Designing a binder for a greasy, arginine-rich helical surface

The target is the 50S ribosomal protein L29 from Parvularculaceae, a small helical protein that belongs to the large subunit of the ribosome. The site considered here poses a mixed chemical problem. Its middle is nonpolar and aromatic, which calls for a binder with well-fitted greasy side chains, but arginines surround that middle and bring positive charge and long, mobile side chains. A binder has to cover the first without ignoring the second. The complexes described below are predicted structures, and the verdicts on binding were computed from them; nothing was measured in a laboratory.

Target sequence: MTDRANAETVREKIAELSDLRLQALAFRVWRAARSKQKKQRSRAMRLAPLFRAELKSRRLVESPAAE

Starting binder sequence: DDLLAAADDPEMRRAAREVVRRVRRQGGRLTEEVAAEIIRDIVRGADAEELPALLADVRRAVRRGEISEREFELIHTQAFRRAWRHMEPVFAPD

Here is the predicted structure of the unmutated complex.
């Protein structure tokens, strides 16, 4: 399986998460990105943009927009 | 190096109890703004590494019936938004 196909599958799983679970998993991605284990850091860095995009789409990480 | 992770964190348990007390003072009227103030006041020096442990401790209050799930979600969201300021560089690829 290619990294692109894996990323698309993960993006779909991320889109299905509740706001609470998305936030909790983002904490874990951030910790993994700072891990002393290179494999964990590399995986986290691949996941990070997917989480950022979904968090921004839901407006969980930017200042609340006036709606 | 990581032997102390979440093994013994009385400061996080104390902070969590204070969060719960302040949430309960709202009498079921917790707003997003007040939740943000509670987090700001209690998590002044804590970085994003400590917040998951704090939130796990606060979640215990939900299971004990001391605060509602909605109140926990508000607290969790505000803690996450505060942590995001420190986490965001990792999430922004170069």
């Amino acid at each position: 399986m290619t990294d692109r196909a894996n990323a698309e599958t993960v993006r779909e799983k991320i889109a299905e998460l509740s706001d609470l679970r998305l936030q909790a998993l983002a904490f874990r991605v951030w910790r993994a990105a700072r891990s002393k284990q290179k494999k964990q850091r590399s995986r986290a860095m691949r996941l990070a943009p997917l989480f950022r995009a979904e968090l921004k789409s839901r407006r969980l990480v930017e200042s609340p927009a006036a709606e | 190096d990581d032997l102390l992770a979440a093994a013994d964190d009385p400061e996080m348990r104390r902070a969590a109890r204070e969060v719960v007390r302040r949430v309960r003072r709202q009498g079921g009227r917790l707003t997003e703004e007040v939740a943000a103030e509670i987090i700001r006041d209690i998590v002044r020096g804590a970085d994003a590494e400590e917040l998951p442990a704090l939130l796990a401790d606060v979640r215990r209050a939900v299971r004990r019936g001391e605060i509602s799930e909605r109140e926990f979600e508000l607290i969790h969201t505000q803690a996450f938004r505060r942590a995001w300021r420190h986490m965001e560089p990792v999430f922004a690829p170069d």

The starting binder is a minibinder of 94 residues that met the target mainly through its third and fourth helices. On the target, F27 and W30 formed the nonpolar center, with L20, Q23 and A26 to one side and L55, L60 and V61 to another. R31, R34, R52 and R59 lay around them. From the binder's helix 4, F80, W84, M87 and F91 covered much of the nonpolar surface, while H76, T77, R81 and E88 made polar contacts. Helix 3 added A48, E49, L51, P52 and L55. This binder was the first template; a design replaced it only when its predicted affinity was better.

The first design changed F to I at position 80, in helix 4. Predicted affinity fell by a large margin, and the template stayed as it was. In the template, F80 lay against the target's Q23, A26, F27, L55 and V61. With I80 the complex could not be modelled with confidence, so no new contacts can be described. Isoleucine is also nonpolar, but it is smaller and has no aromatic ring, which probably left this pocket poorly filled.

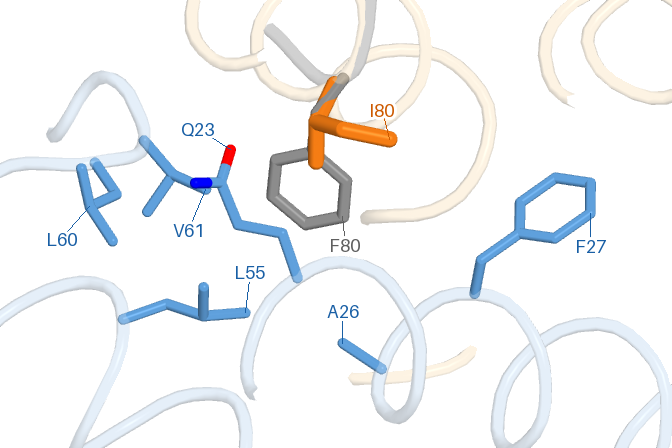
F to I at position 80, with the old side chain in gray, the new one in orange and the target's Q23, A26, F27, L55, L60 and V61 in blue. In every panel, a dashed line is a polar contact in that particular model; the text counts only contacts that most of the models share.

The next design changed F to Q at position 91, near the end of helix 4. The change was predicted to be strongly deleterious and was not kept. F91 had touched six target residues: A26, V29, W30, A48, F51 and R52. No reliable placement was predicted for the complex with Q91. The likely reason is polarity, since glutamine's amide would have to sit among mostly nonpolar neighbors.

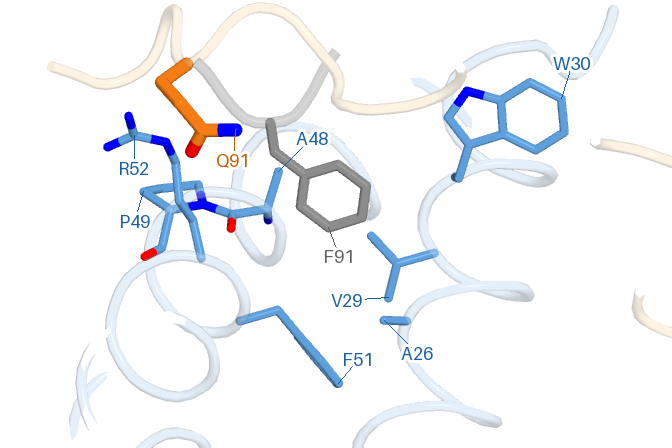
F to Q at position 91, laid onto the earlier design's pose, with the target's A26, V29, W30, A48, P49, F51 and R52.

Position 80 was then revisited with a change from F to Q. Again there was a large predicted loss, and F80 remained in the template. The residue replaced was the same ring that met Q23, A26, F27, L55 and V61 on the target, and again the model gave no dependable pose. Glutamine can form hydrogen bonds, but it cannot replace the nonpolar aromatic surface that most of these neighbors probably favor.

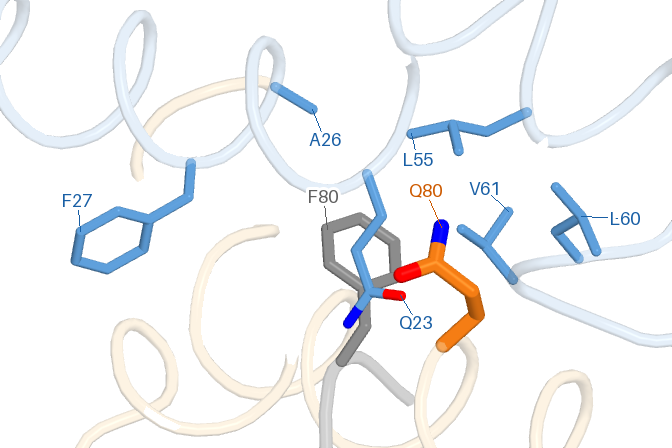
F to Q at position 80, with the target's Q23, A26, F27, L55, L60 and V61.

In helix 3, a design changed E to V at position 49. It was predicted to be neutral, so the template was left alone. E49 had rested against the target's W30 and R34 and formed a salt bridge with R34. V49 gave up the charge pairing but kept its contact with W30. In the same model, the binder's H76 gained a contact with F27 and its A92 one with R52. Valine's nonpolar contact with W30 may have offset the lost salt bridge.

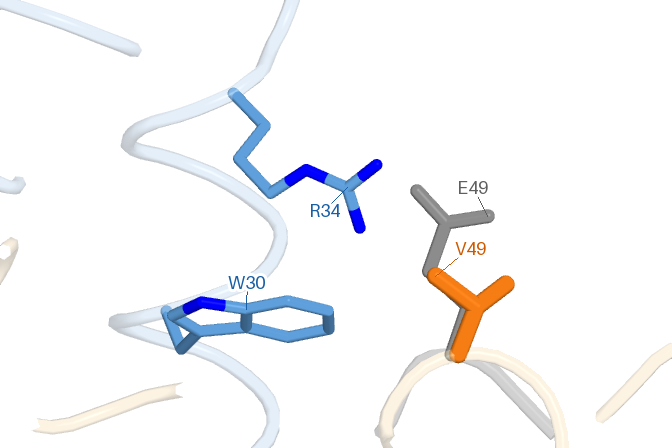
E to V at position 49, with the target's W30 and R34.

At position 84, in helix 4, W was changed to F. Predicted affinity fell plainly, though less than in the changes at positions 80 and 91, and W84 stayed. The tryptophan had reached R52, L55 and V61 on the target; the phenylalanine kept only V61. A new contact between the binder's V90 and the target's A33 did not make up for this. The smaller ring probably covered too little of the surface.

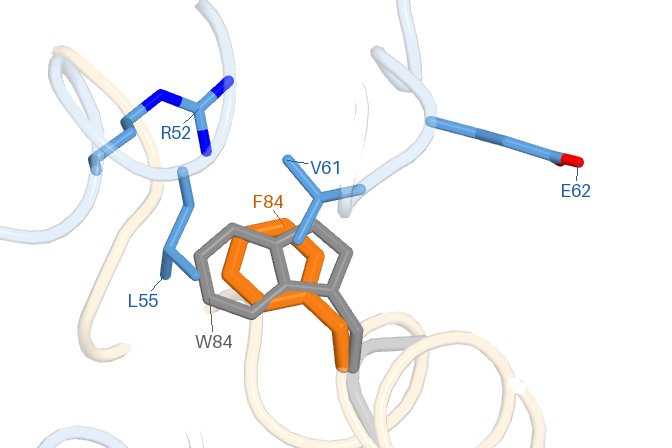
W to F at position 84, with the target's R52, L55, V61 and E62.

Another design returned to position 49, this time changing E to D. The outcome was neutral by prediction, and the template kept E49. Aspartate carries the same negative charge on a shorter side chain. It held both the salt bridge with the target's R34 and the contact with W30, losing only the packing against R34. Keeping the charge is a plausible reason that so little changed.

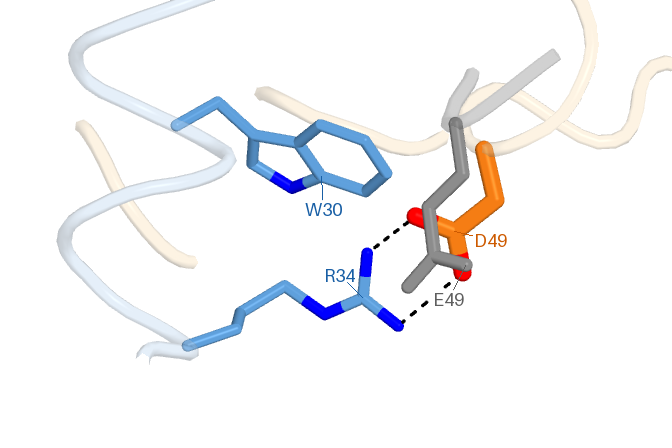
E to D at position 49, with the target's W30 and R34.

The following design changed R to W at position 81, in helix 4. This brought a large predicted loss, and R81 was retained. The arginine's side chain had formed hydrogen bonds to the backbone of the target's R59 and L60, in the loop beside the nonpolar patch. With W81, the position of the binder on the target was no longer predicted with confidence. A bulky, mostly nonpolar side chain is probably a poor substitute for arginine where polar backbone groups need a partner.

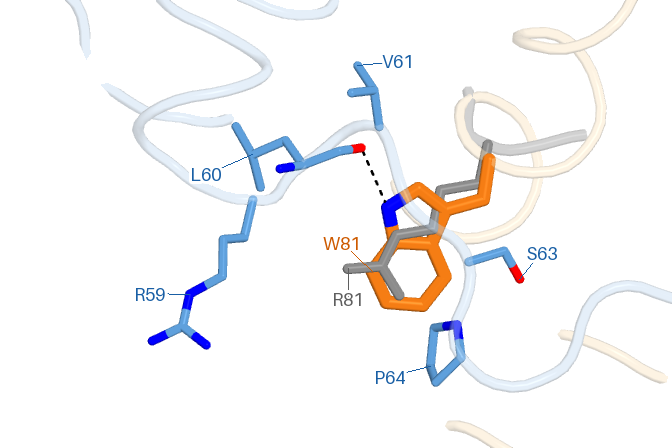
R to W at position 81, with the target's R59, L60, V61, S63 and P64.

Position 84 was tested again with a change from W to Y. The change was predicted to be deleterious, by a plain margin, and was not carried forward. Y84, like F84 before it, held on to V61 but lost the tryptophan's contacts with R52 and L55. Elsewhere, V90 met A33 and A92 met R52. Tyrosine adds a hydroxyl group, yet it is still smaller than tryptophan, so size again seems the simplest explanation.

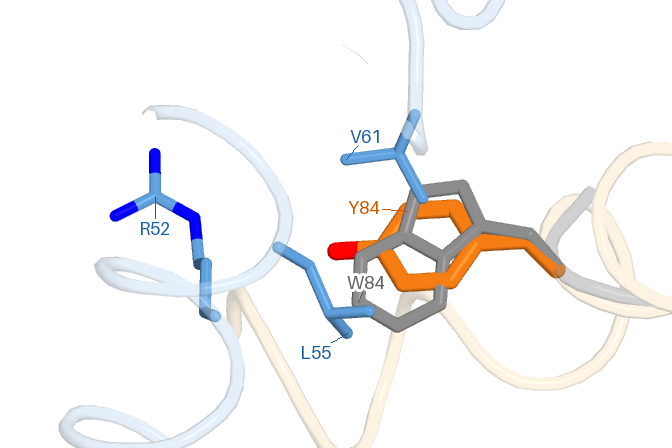
W to Y at position 84, with the target's R52, L55 and V61.

A further design at position 81 changed R to L. Predicted affinity dropped by a large margin, and the template still carried R81. This time the complex was modelled well enough to show what was lost: both hydrogen bonds to the target's backbone at R59 and L60 were gone, and L81 made only marginal contact with L60. New contacts between the binder's L4 and A24, and between V90 and A33, came with no rescue. Leucine has no polar group in its side chain to replace those hydrogen bonds, which probably explains the fall.

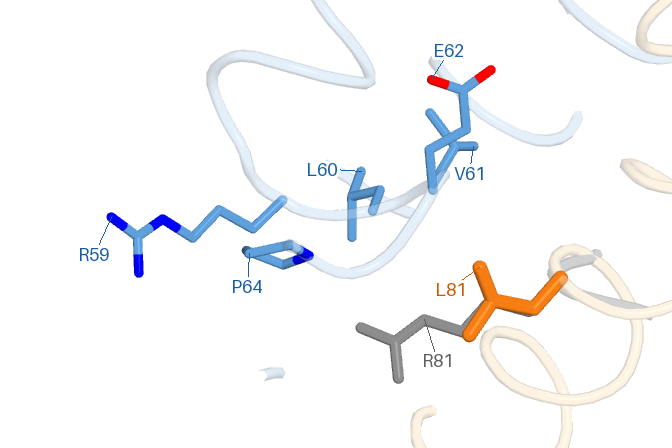
R to L at position 81, with the target's R59, L60, V61, E62 and P64.

The next design changed D to S at position 9, in a loop near the start of the binder. It was predicted to be beneficial, and S9 entered the template. Neither the aspartate nor the serine had a lasting contact with the target. The change removed a negative charge, but the modelled contacts do not explain why that should help.

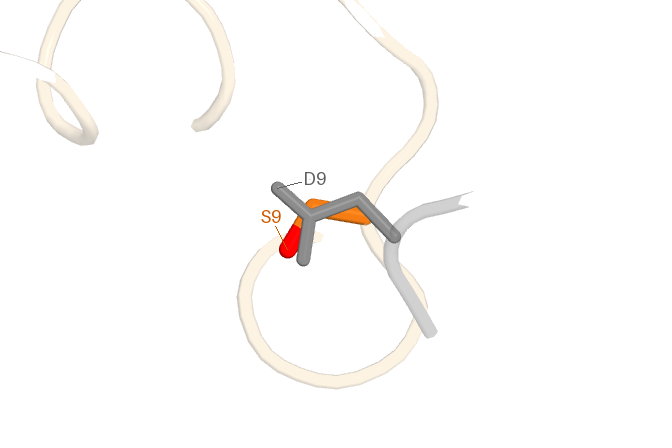
D to S at position 9, where no target residue is close enough to be drawn.

Two changes were then made together: I to T at position 42, in helix 2, and E to Q at position 50, in helix 3. The pair gave a predicted gain, and both joined S9 in the template. One swapped a nonpolar side chain for a polar one, and the other removed a negative charge while keeping a similar size. None of the four side chains, old or new, settled against the target, so the interface offers no explanation. Because the changes were not tested separately, neither can be credited alone.

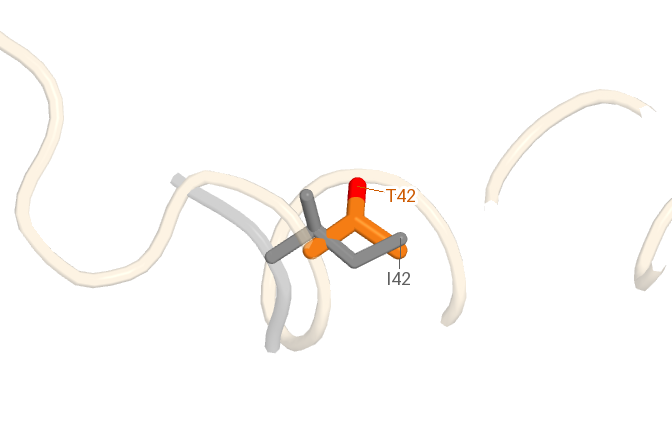
I to T at position 42, one of two changes in this design, where no target residue is close enough to be drawn.

With those three changes in place, a design changed P to L at position 52, in helix 3. Predicted affinity rose again, and L52 was carried forward. Both residues touched the target's F27. The binder's E49 gained a salt bridge with R31 while losing its packing against R34, and H76 gained a contact with F27. L3, in the binder's first loop, lost its contacts with A24 and L25. Leucine's larger nonpolar side chain may suit F27 better than proline's, though the shifts nearby could also have contributed.

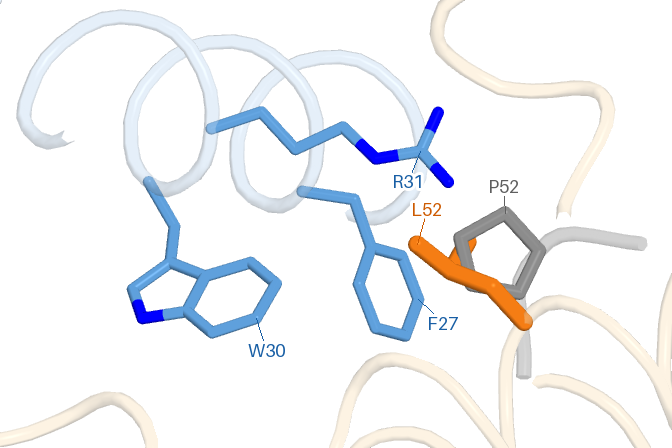
P to L at position 52, with the target's F27, W30 and R31.

Another paired design changed E to D at position 37, in helix 2, and D to N at position 57, in helix 3. The pair was predicted to be neutral, and the template was unchanged. Neither position had a steady contact with the target before or after. In the model, E73 no longer touched L20 and H76 no longer touched F27, but the prediction hardly registered those losses. The first change kept its charge and the second removed one, both away from the interface.

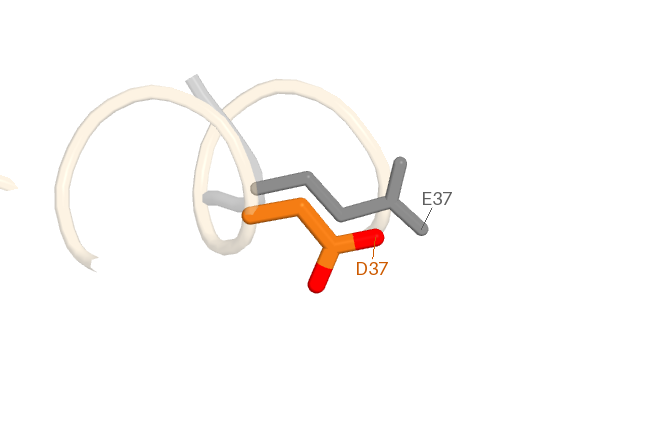
E to D at position 37, one of two changes in this design, where no target residue is close enough to be drawn.

The change from E to D at position 37 was then made alone. Its predicted effect was neutral too, and E37 stayed. The residue still had no steady contact with the target. The model did show a new hydrogen bond from the backbone of the binder's A5 to R31, without a matching rise in predicted affinity. Trading one acid for a slightly shorter one, away from the target, would be expected to matter little.

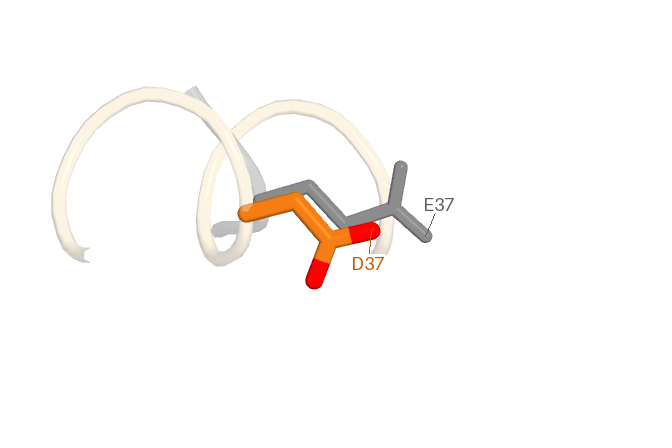
E to D at position 37 on its own, where no target residue is close enough to be drawn.

In the binder's first loop, a design changed A to P at position 7. Predicted affinity was about the same, so the template kept A7. Neither side chain made a steady contact with the target, although the backbone hydrogen bond from A5 to R31 appeared here as well. Proline is larger and more rigid than alanine, but with no direct role at the interface the swap probably had little to act on.

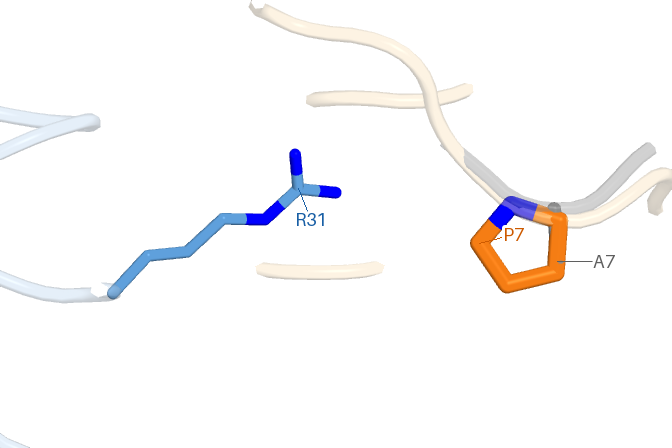
A to P at position 7, with the target's R31.

One more design changed V to L at position 58, in helix 3. The prediction was neutral, and V58 was kept. Both are nonpolar residues, leucine being slightly larger, and neither settled against the target. Around them, L4 gained a contact with A24 and A5 its backbone hydrogen bond to R31, while E73 lost L20 and H76 lost F27. These gains and losses may have roughly canceled, but the contacts do not settle the matter.

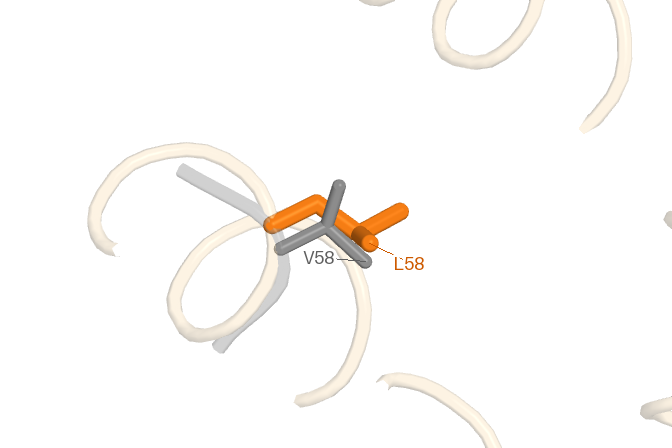
V to L at position 58, where no target residue is close enough to be drawn.

The best design was therefore the template with S9, T42, Q50 and L52. Its predicted affinity was far above that of the starting binder, and its interface was modelled with confidence. Besides the contacts in helices 3 and 4, its first loop reached the target's arginines: D1 formed a salt bridge with R28, L4 rested against R28, and the backbone of L3 formed a hydrogen bond to R31.

Best design sequence: DDLLAAADSPEMRRAAREVVRRVRRQGGRLTEEVAAEIIRDTVRGADAEQLLALLADVRRAVRRGEISEREFELIHTQAFRRAWRHMEPVFAPD

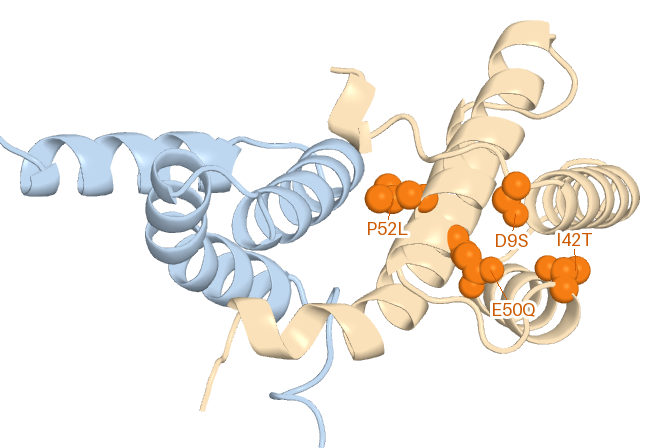
The whole complex, with the target in pale blue, the binder in pale orange and the side chains that differ from the starting binder as orange spheres.

Taken together, the predictions favor a binder that covers this target's F27 and W30 with a nonpolar helical face and anchors its edges with a few well-placed polar groups. Position 80 carried much of the interface and favored phenylalanine: neither a smaller nonpolar residue nor a polar one served. Position 91 also favored phenylalanine over glutamine, though no other aromatic or nonpolar residue was tried there. Position 84 favored the full breadth of tryptophan, since both smaller aromatic residues lost contact with R52 and L55. Position 81 favored arginine, whose side chain bonds to the backbone at R59 and L60; nonpolar replacements, large or small, are best avoided.

Position 49 was more forgiving. Glutamate, aspartate and valine were predicted to perform alike, so contact with W30 may be enough there, and the salt bridge with R34 did not look essential. Those comparisons were made before position 52 changed, however, and E49 later paired with R31 as well. At position 52, leucine was favored over proline against F27.

Away from the interface, S9 helped by prediction, as did T42 and Q50 together, for reasons the contacts do not reveal. Other distant changes, at positions 7, 37 and 58, made little difference. The predictions therefore favor protecting the aromatic residues and the arginine of helix 4 first, then testing changes elsewhere, without assuming that an extra modelled contact means tighter binding.